Designing a minibinder for guanylate kinase

A proline sits in a helix on the surface of guanylate kinase from Bdellovibrionota, offering its nonpolar ring to a partner. This enzyme is our target, and our 89-residue minibinder approaches the proline with its second and fourth helices.

The target sequence: MSKLVVISAPSGGGKTTLCERLLRDFAGKLVLSISTTTRAPRGREQNGVEYHFVSKAEFEKGIQDHRFAEWALVHGNYYGTSRTVIEKCFEQGKSVLLDIDVQGAESLRKAYPRECFRIFIAPPSLAHLESRLRHRGTDSEETIQKRLKNARDEMEHAPRFDRIVVNDQLDHAYAELKEVVSHLLTEKNG

The starting binder: QSSSSEEWEGLSPEERRELRRRLFKELSMEFAEHLKELLKEKGKISDEDAERALRNFIRKSKRRLEMAFNEDSLRRVGRQFVEFYRELQ

In silico complex, binder last:
């Protein structure tokens, strides 16, 4: 049975690299879900690559027509996960990887209770995450505190996930994550 | 308390996966609630309370999850929970 492999992590938790490795190692079985948004493309973003970029009116019609498995309004812009995209992948015998926040992960669990498997990538501690954010040197103090507050809020939801992987060292975390996903995708049950 | 093999006996592979995810979630939520209660009632989680809570989490998890998790993974998860709630005090 095809799966929704849903990954949530606090900002700075290494999720991008982990997801890229999964897509490489499970090529042919696991495909990335491309979200839909009403925000304008940034920099060199292209439609159908980073997001499906749509108008607010198009998105709202999609909500009315029940076209989204989950959606949210974030700072004046809609973001959502298309049911049609997910279900087309399932018809092709493929599983879908979703990189999403904890609220979206809960919505996906409700929409696809048999298919959804939620994995939370946790730092070893908030202090460890703070140290990582400060050593990058790219954020103001105000931004760092906002990210830490958001991380704390997200980590309170970790016990509700189907699996927790602690990312102290990237290679160790990936080895564990790969084992979890391999088990999920390679059995007849998965 | 039944043995872990009795809980898993006769289950299809899909049913085993669902049992595994349900048990892990139940154990994790129970552990988190215990740590929250300690913090609420005592204002902090002492080293003694943390060690006792962690030992119980690992023992109960190994008994119920059978071969679903290795002990090192369970210990990392449990320590992460303890550190998270201690940082809230």

Every structure and binding outcome here is computed, not measured. Each step edits the best design so far, the incumbent. Residues numbered above 89 are the target's, and the others are the binder's unless we say otherwise.

We begin on helix 4, where Glu83 grazes the target's Pro124 and Ser125. Is the E83W variant predicted to be the better binder? No, it is predicted to be far worse, with no reliable bound arrangement. Tryptophan may be too bulky beside this target loop.

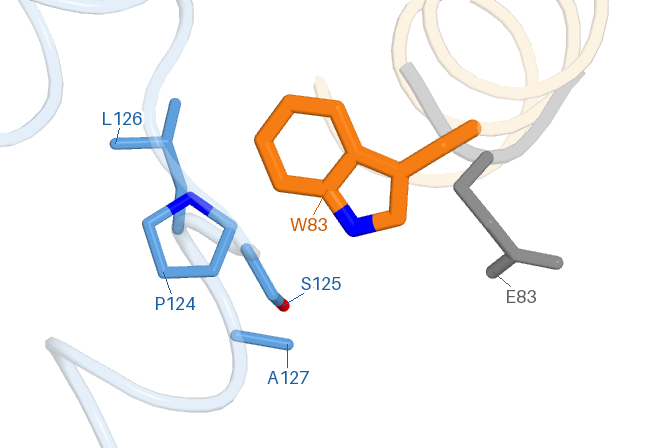
E83W beside target Pro124 and Ser125, with the old side chain gray, the new one orange and target residues blue. Dashes in these pictures mark polar contacts in a single prediction; a bond that most other predictions lack is treated as absent in the text.

Glu87 rests against Ser125 and Leu126 and hydrogen-bonds to the backbone of Leu126 and Ala127. How would E87D change the interaction? It is predicted to weaken it greatly, leaving the binder's placement uncertain. Aspartate keeps the charge but is one carbon shorter, which suggests that reach matters.

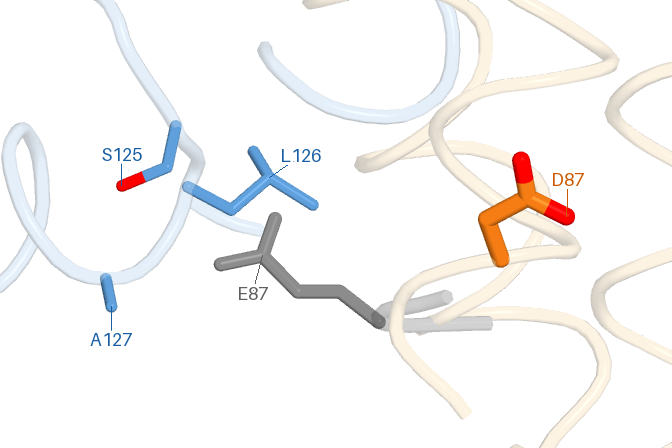
E87D overlaid on the earlier pose, near target Ser125, Leu126 and Ala127.

Ser73 hydrogen-bonds to Glu176, while Phe84 nestles among Leu126, Arg152, Met155 and Glu156. How would binding shift with S73E and F84N? It is expected to weaken sharply, and no convincing complex emerges. Charge repulsion from Glu176 and loss of the aromatic ring are both plausible causes.

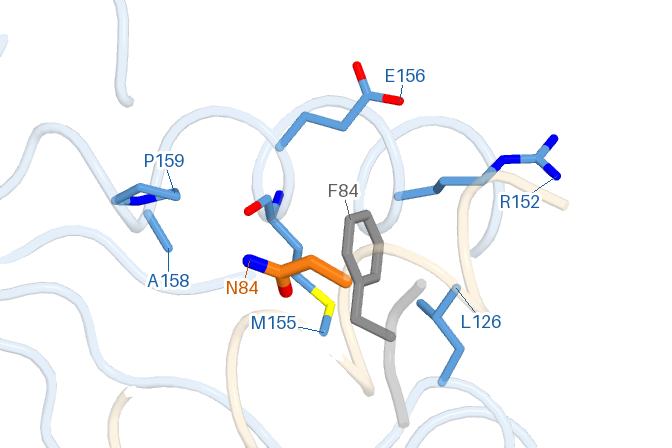
F84N overlaid on the earlier pose, near target Leu126, Arg152, Met155 and Glu156.

Next come R17L, E87Q and L88E. Arg17, on helix 2, has no steady partner, Glu87 holds the target backbone, and Leu88 leans on Arg152. Should we worry about binding? Yes, it is predicted to worsen greatly. Without a dependable pose, we can only suspect the two helix 4 edits, since they alter existing contacts.

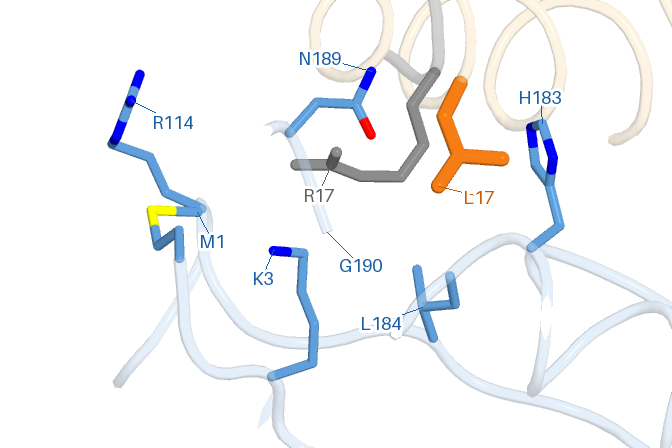
R17L overlaid on the earlier pose, near target Lys3, His183 and Asn189.

Lys60, on helix 3, makes no lasting contact, Phe69 touches Arg163 from a binder loop, and Phe84 covers the patch around Met155. Does the variant with K60L, F69K and F84A come out ahead? No, its predicted binding is far worse and its placement unresolved. Alanine may leave that patch bare, and lysine may repel Arg163.

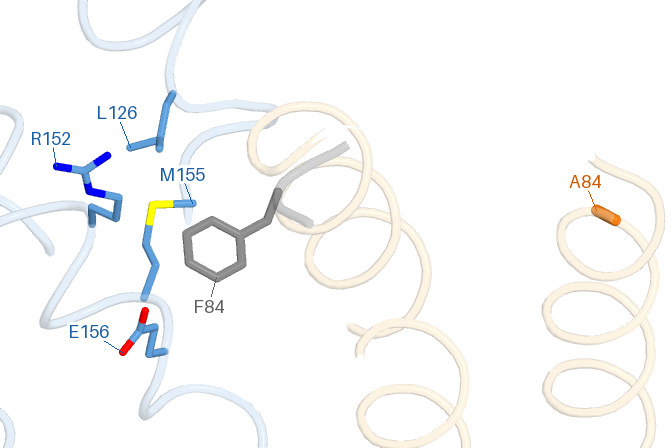
F84A overlaid on the earlier pose, near target Leu126, Arg152, Met155 and Glu156.

Gln80, on helix 4, lies against Ala122, Pro124 and Val166. What would Q80M do to the interaction? It is predicted to strengthen it greatly, and this variant becomes the incumbent. Methionine keeps those neighbours and adds Met155, probably because a flexible, oily chain suits this nonpolar cluster better than an amide does. Elsewhere, Lys25 gains contact with Phe161, and Glu83 settles against Ser125.

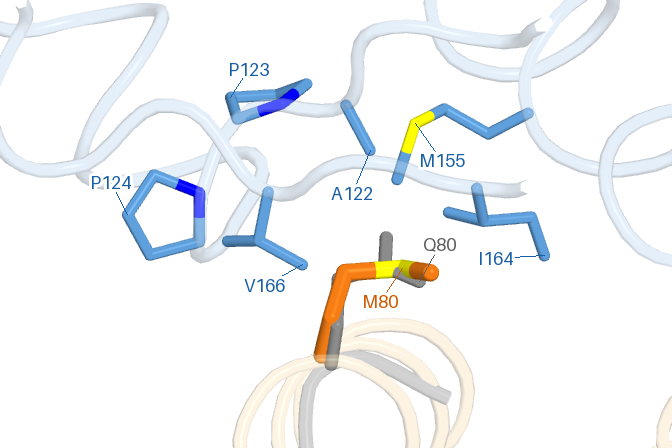
Q80M among target Ala122, Pro124, Met155 and Val166.

In this incumbent, Arg17 forms a salt bridge with Glu187 near the target's Lys3, and Phe84 occupies its usual patch. How would binding shift with R17P and F84L? It is expected to fall steeply. Proline still touches Glu187 but loses the bridge and may strain helix 2. Leucine keeps Leu126 and Met155 but misses Arg152 and Glu156, so either edit could be responsible.

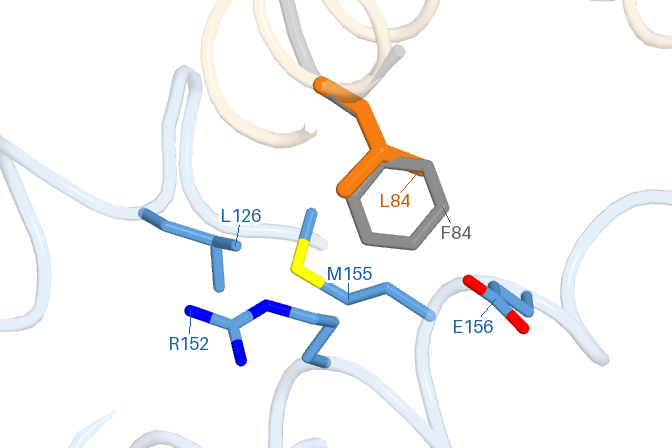
F84L among target Leu126, Arg152, Met155 and Glu156.

Now take S73A and E83N, with Ser73 bonded to Glu176 and Glu83 resting on Ser125. Is there cause for concern? No, predicted binding improves, and both edits join the incumbent. Alanine only brushes Arg163 and Glu176, while asparagine keeps Ser125 and hydrogen-bonds to the Pro124 backbone. That bond is a plausible source of the gain, though this step cannot separate the edits.

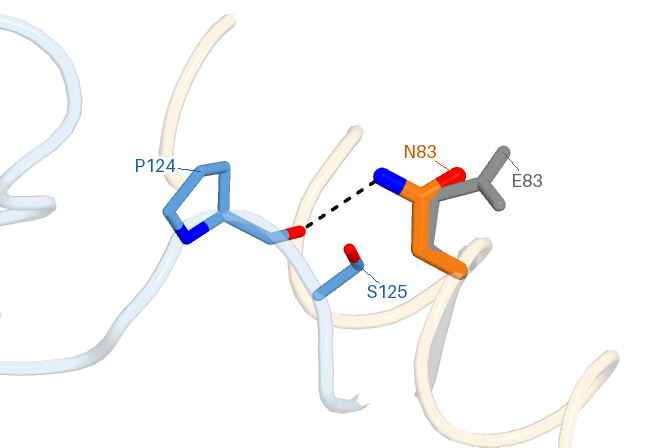
E83N beside target Pro124 and Ser125.

Arg17 pairs with Glu187, Met29 lies on Pro159, our opening proline, and Phe84 sits by Leu126 and Met155. Do R17E, M29K and F84A make a better binder? No, the prediction is far worse, with no trustworthy pose. Losing the ring is again a suspect, although the new charges may contribute.

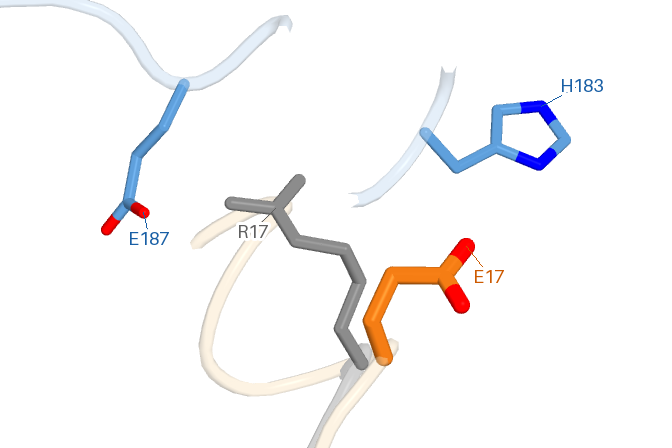
R17E overlaid on the earlier pose, near target His183 and Glu187.

Phe31 is on helix 2 but has no regular contact with the target. How would F31H change the interaction? It is predicted to change little, so the incumbent stays. Histidine finds no steady partner either, which probably explains the tie.

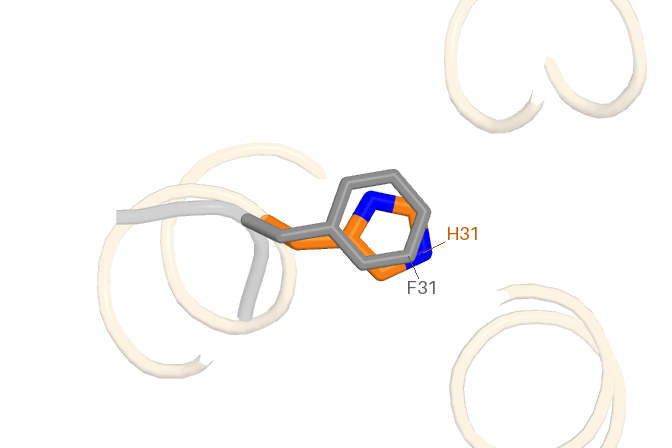
F31H, with no target residue close enough to be drawn.

Phe24 lies along Asp162, Arg163 and Ile164, and Glu87 bonds to the backbone of Leu126 and Ala127. Where would binding go with F24M and E87K? It is expected to weaken greatly, and the binder finds no settled position. Methionine may cover the target strand less well, and lysine may be unwelcome at the start of a target helix, where backbone NH groups tend to favor negative charge.

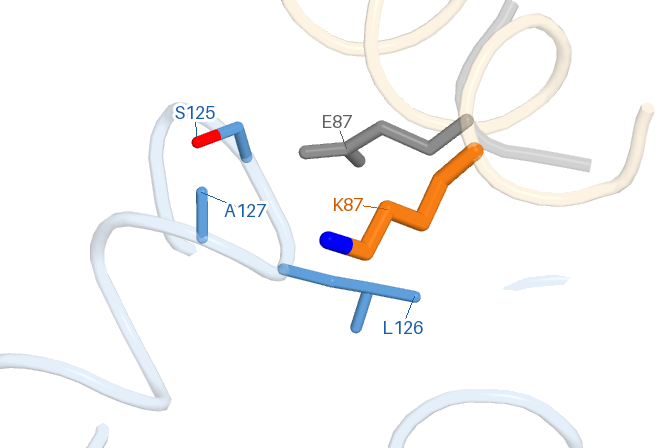
E87K beside target Ser125, Leu126 and Ala127.

Consider E14A, R63I and N83K. Glu14 on helix 2 and Arg63 on helix 3 lack steady partners in the incumbent, whereas Asn83 bonds to Pro124. Should these edits worry us? Yes, binding is predicted to worsen. Ala14 grazes Asn189, Ile63 stays uninvolved, and Lys83 keeps Ser125 but loses the backbone bond, which seems the likeliest cost.

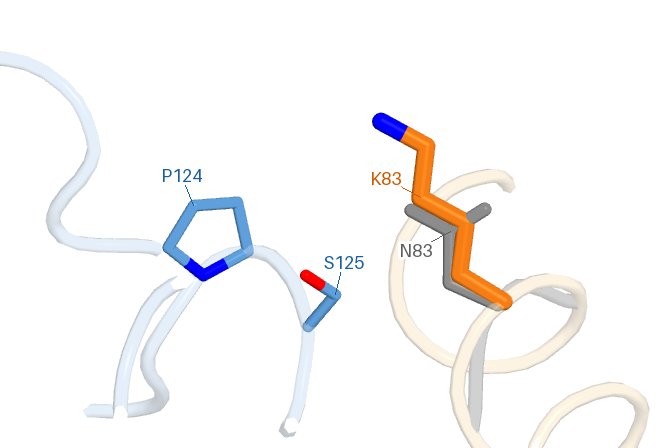
N83K beside target Pro124 and Ser125.

Lys25 touches Arg160 and Phe161 and forms a salt bridge with Asp162, Met29 rests on Pro159, and Met80 fills the nonpolar cluster. Is the variant with K25R, M29E and M80F predicted to bind better? No, it is predicted to be comparable, and we keep the incumbent. Arginine retains the bridge, and glutamate still meets Pro159. Phenylalanine keeps Ala122 and Met155 while trading Pro124 and Val166 for Ala158, so the cluster seems to accept more than one hydrophobic shape.

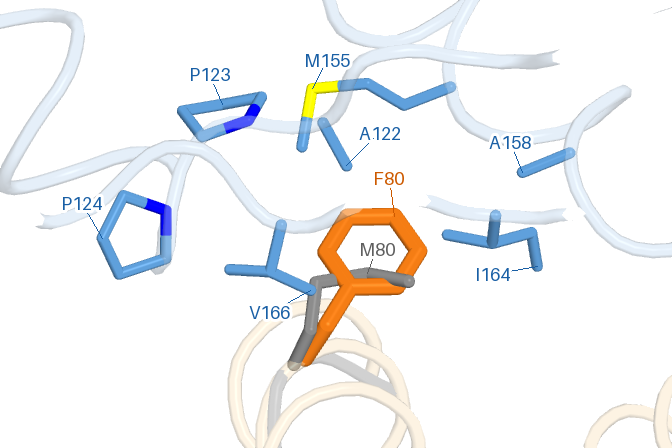
M80F near target Ala122, Pro124, Met155, Ala158 and Val166.

Arg21 and Lys25 both pair with Asp162, and Arg21 also touches Phe117. How would R21L and K25S alter the interaction? They are predicted to weaken it. Leucine keeps Phe117, and serine hydrogen-bonds to the backbone of Pro159 and Phe161. Both salt bridges vanish, however, and Phe24 loses touch with Asp162, losses that apparently outweigh the new bonds.

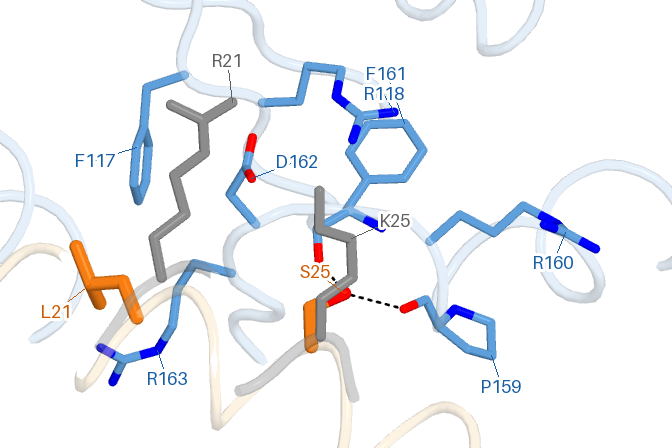
K25S and R21L near target Phe117, Pro159, Phe161 and Asp162.

With Arg21 against Phe117 and Asp162, Ala32 on Pro159, and Glu87 holding the target backbone, how would binding shift under R21N, A32Y and E87L? It is expected to drop a long way. Asparagine retains only Phe117, tyrosine stays on Pro159, and leucine touches only Leu126. The missing salt bridge and backbone bonds may both count.

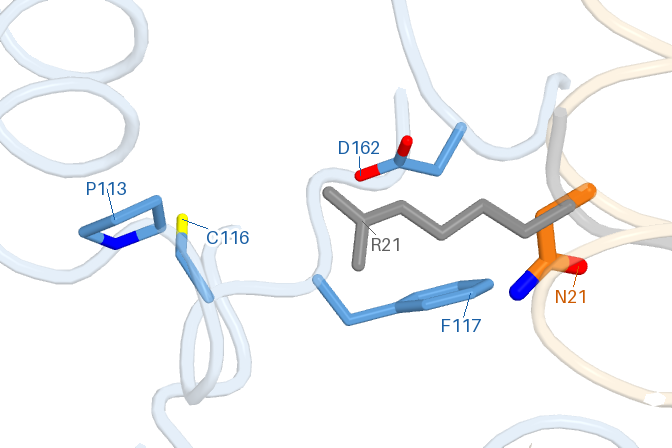
R21N near target Phe117 and Asp162.

Now take E87L alone, replacing the glutamate that spans Ser125 to Ala127. Need we worry about this edit by itself? Yes, predicted binding is far worse. Leucine again reaches only Leu126, and Met80 slips off Val166. This edit is enough for a large loss, probably because nothing replaces the hold on Ala127 and the neighbouring backbone.

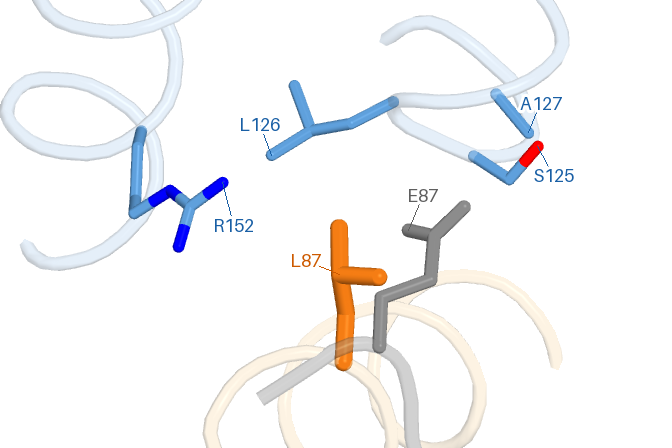
E87L near target Ser125, Leu126, Ala127 and Arg152.

Lys25 bridges to Asp162 while sitting near the like charge of Arg118, and Glu87 bonds to Leu126 and Ala127. Is the variant with K25M and E87W the better binder? No, it is predicted to be about equal, and the incumbent stands. Methionine touches only Arg160, tryptophan lies against both Leu126 and Ala127, and Met80 gains Ile164. Perhaps the broad ring replaces hydrogen bonds with packing, while relief from Arg118 offsets the lost bridge.

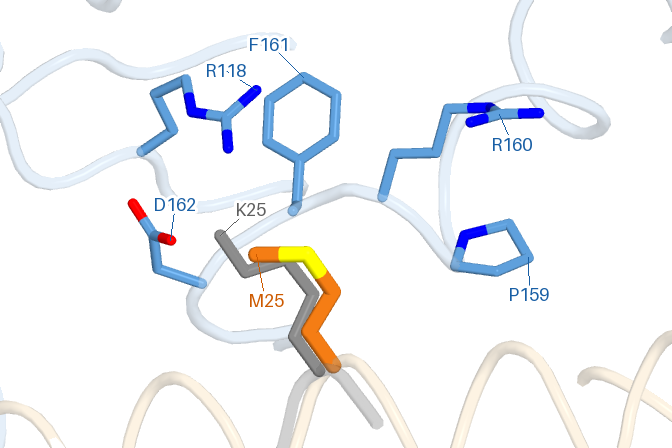
K25M near target Arg118, Arg160 and Asp162.

Along helix 2, Arg17 pairs with Glu187, Phe24 covers Asp162 to Ile164, and Lys25 pairs with Asp162. How would R17E, F24Y and K25R change the interaction? They are predicted to strengthen it, and all three are carried forward. Glu17 hydrogen-bonds to His183 despite lying near Glu187, Tyr24 bonds to the Ile164 backbone, and Arg25 adds packing against Asp162 to its bridge. Elsewhere, Tyr85 gains a hydrogen bond to Glu156, Phe69 leaves Arg163, and Arg21 loses its bridge and nears the target's Lys3. The new hydrogen bonds may tip the balance, but no single edit can take the credit.

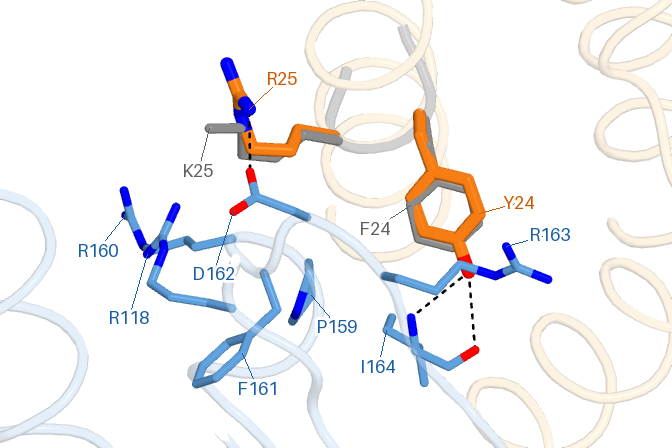
K25R and F24Y near target Arg160, Asp162, Arg163 and Ile164.

This incumbent is the best design overall. It carries R17E, F24Y, K25R, S73A, Q80M and E83N, has a confidently modelled interface, and is predicted to bind far better than the start.

Its sequence: QSSSSEEWEGLSPEEREELRRRLYRELSMEFAEHLKELLKEKGKISDEDAERALRNFIRKSKRRLEMAFNEDALRRVGRMFVNFYRELQ

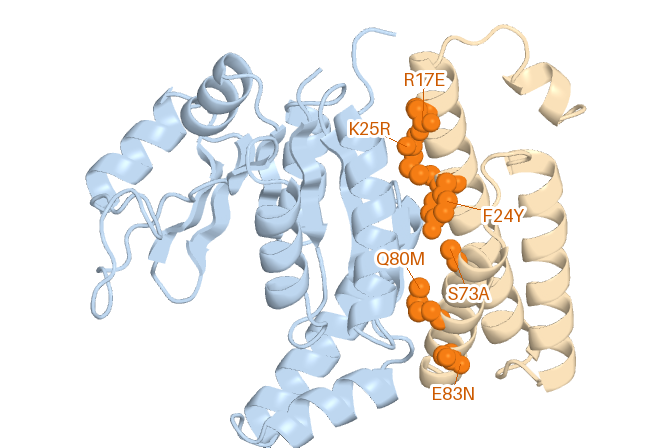
The whole final complex, with the target pale blue, the binder pale orange and the side chains that differ from the start as orange spheres.

So what does this target want? On binder helix 4, the predictions favor a hydrophobic side chain at position 80, where methionine gives the clearest gain from a single edit. They favor phenylalanine at 84, against Leu126 and Met155, although its replacements always come with other edits. At 83 they lean toward a compact polar residue that can bond to the Pro124 backbone. Position 87 seems to need to reach both Leu126 and Ala127, as glutamate does by hydrogen bonding and tryptophan, in one combination, does by packing.

On helix 2, the predictions favor Glu17, Tyr24 and Arg25 as a set, with a positive residue kept within reach of Asp162. The binder's Ser28, Met29 and Ala32 join Phe81 in covering Pro159, though their individual worth is untested. The predictions argue against tryptophan at 83 and aspartate or leucine at 87 and, less directly, against shrinking position 84, putting lysine at 83 or 87, or removing both positive partners of the target's Asp162.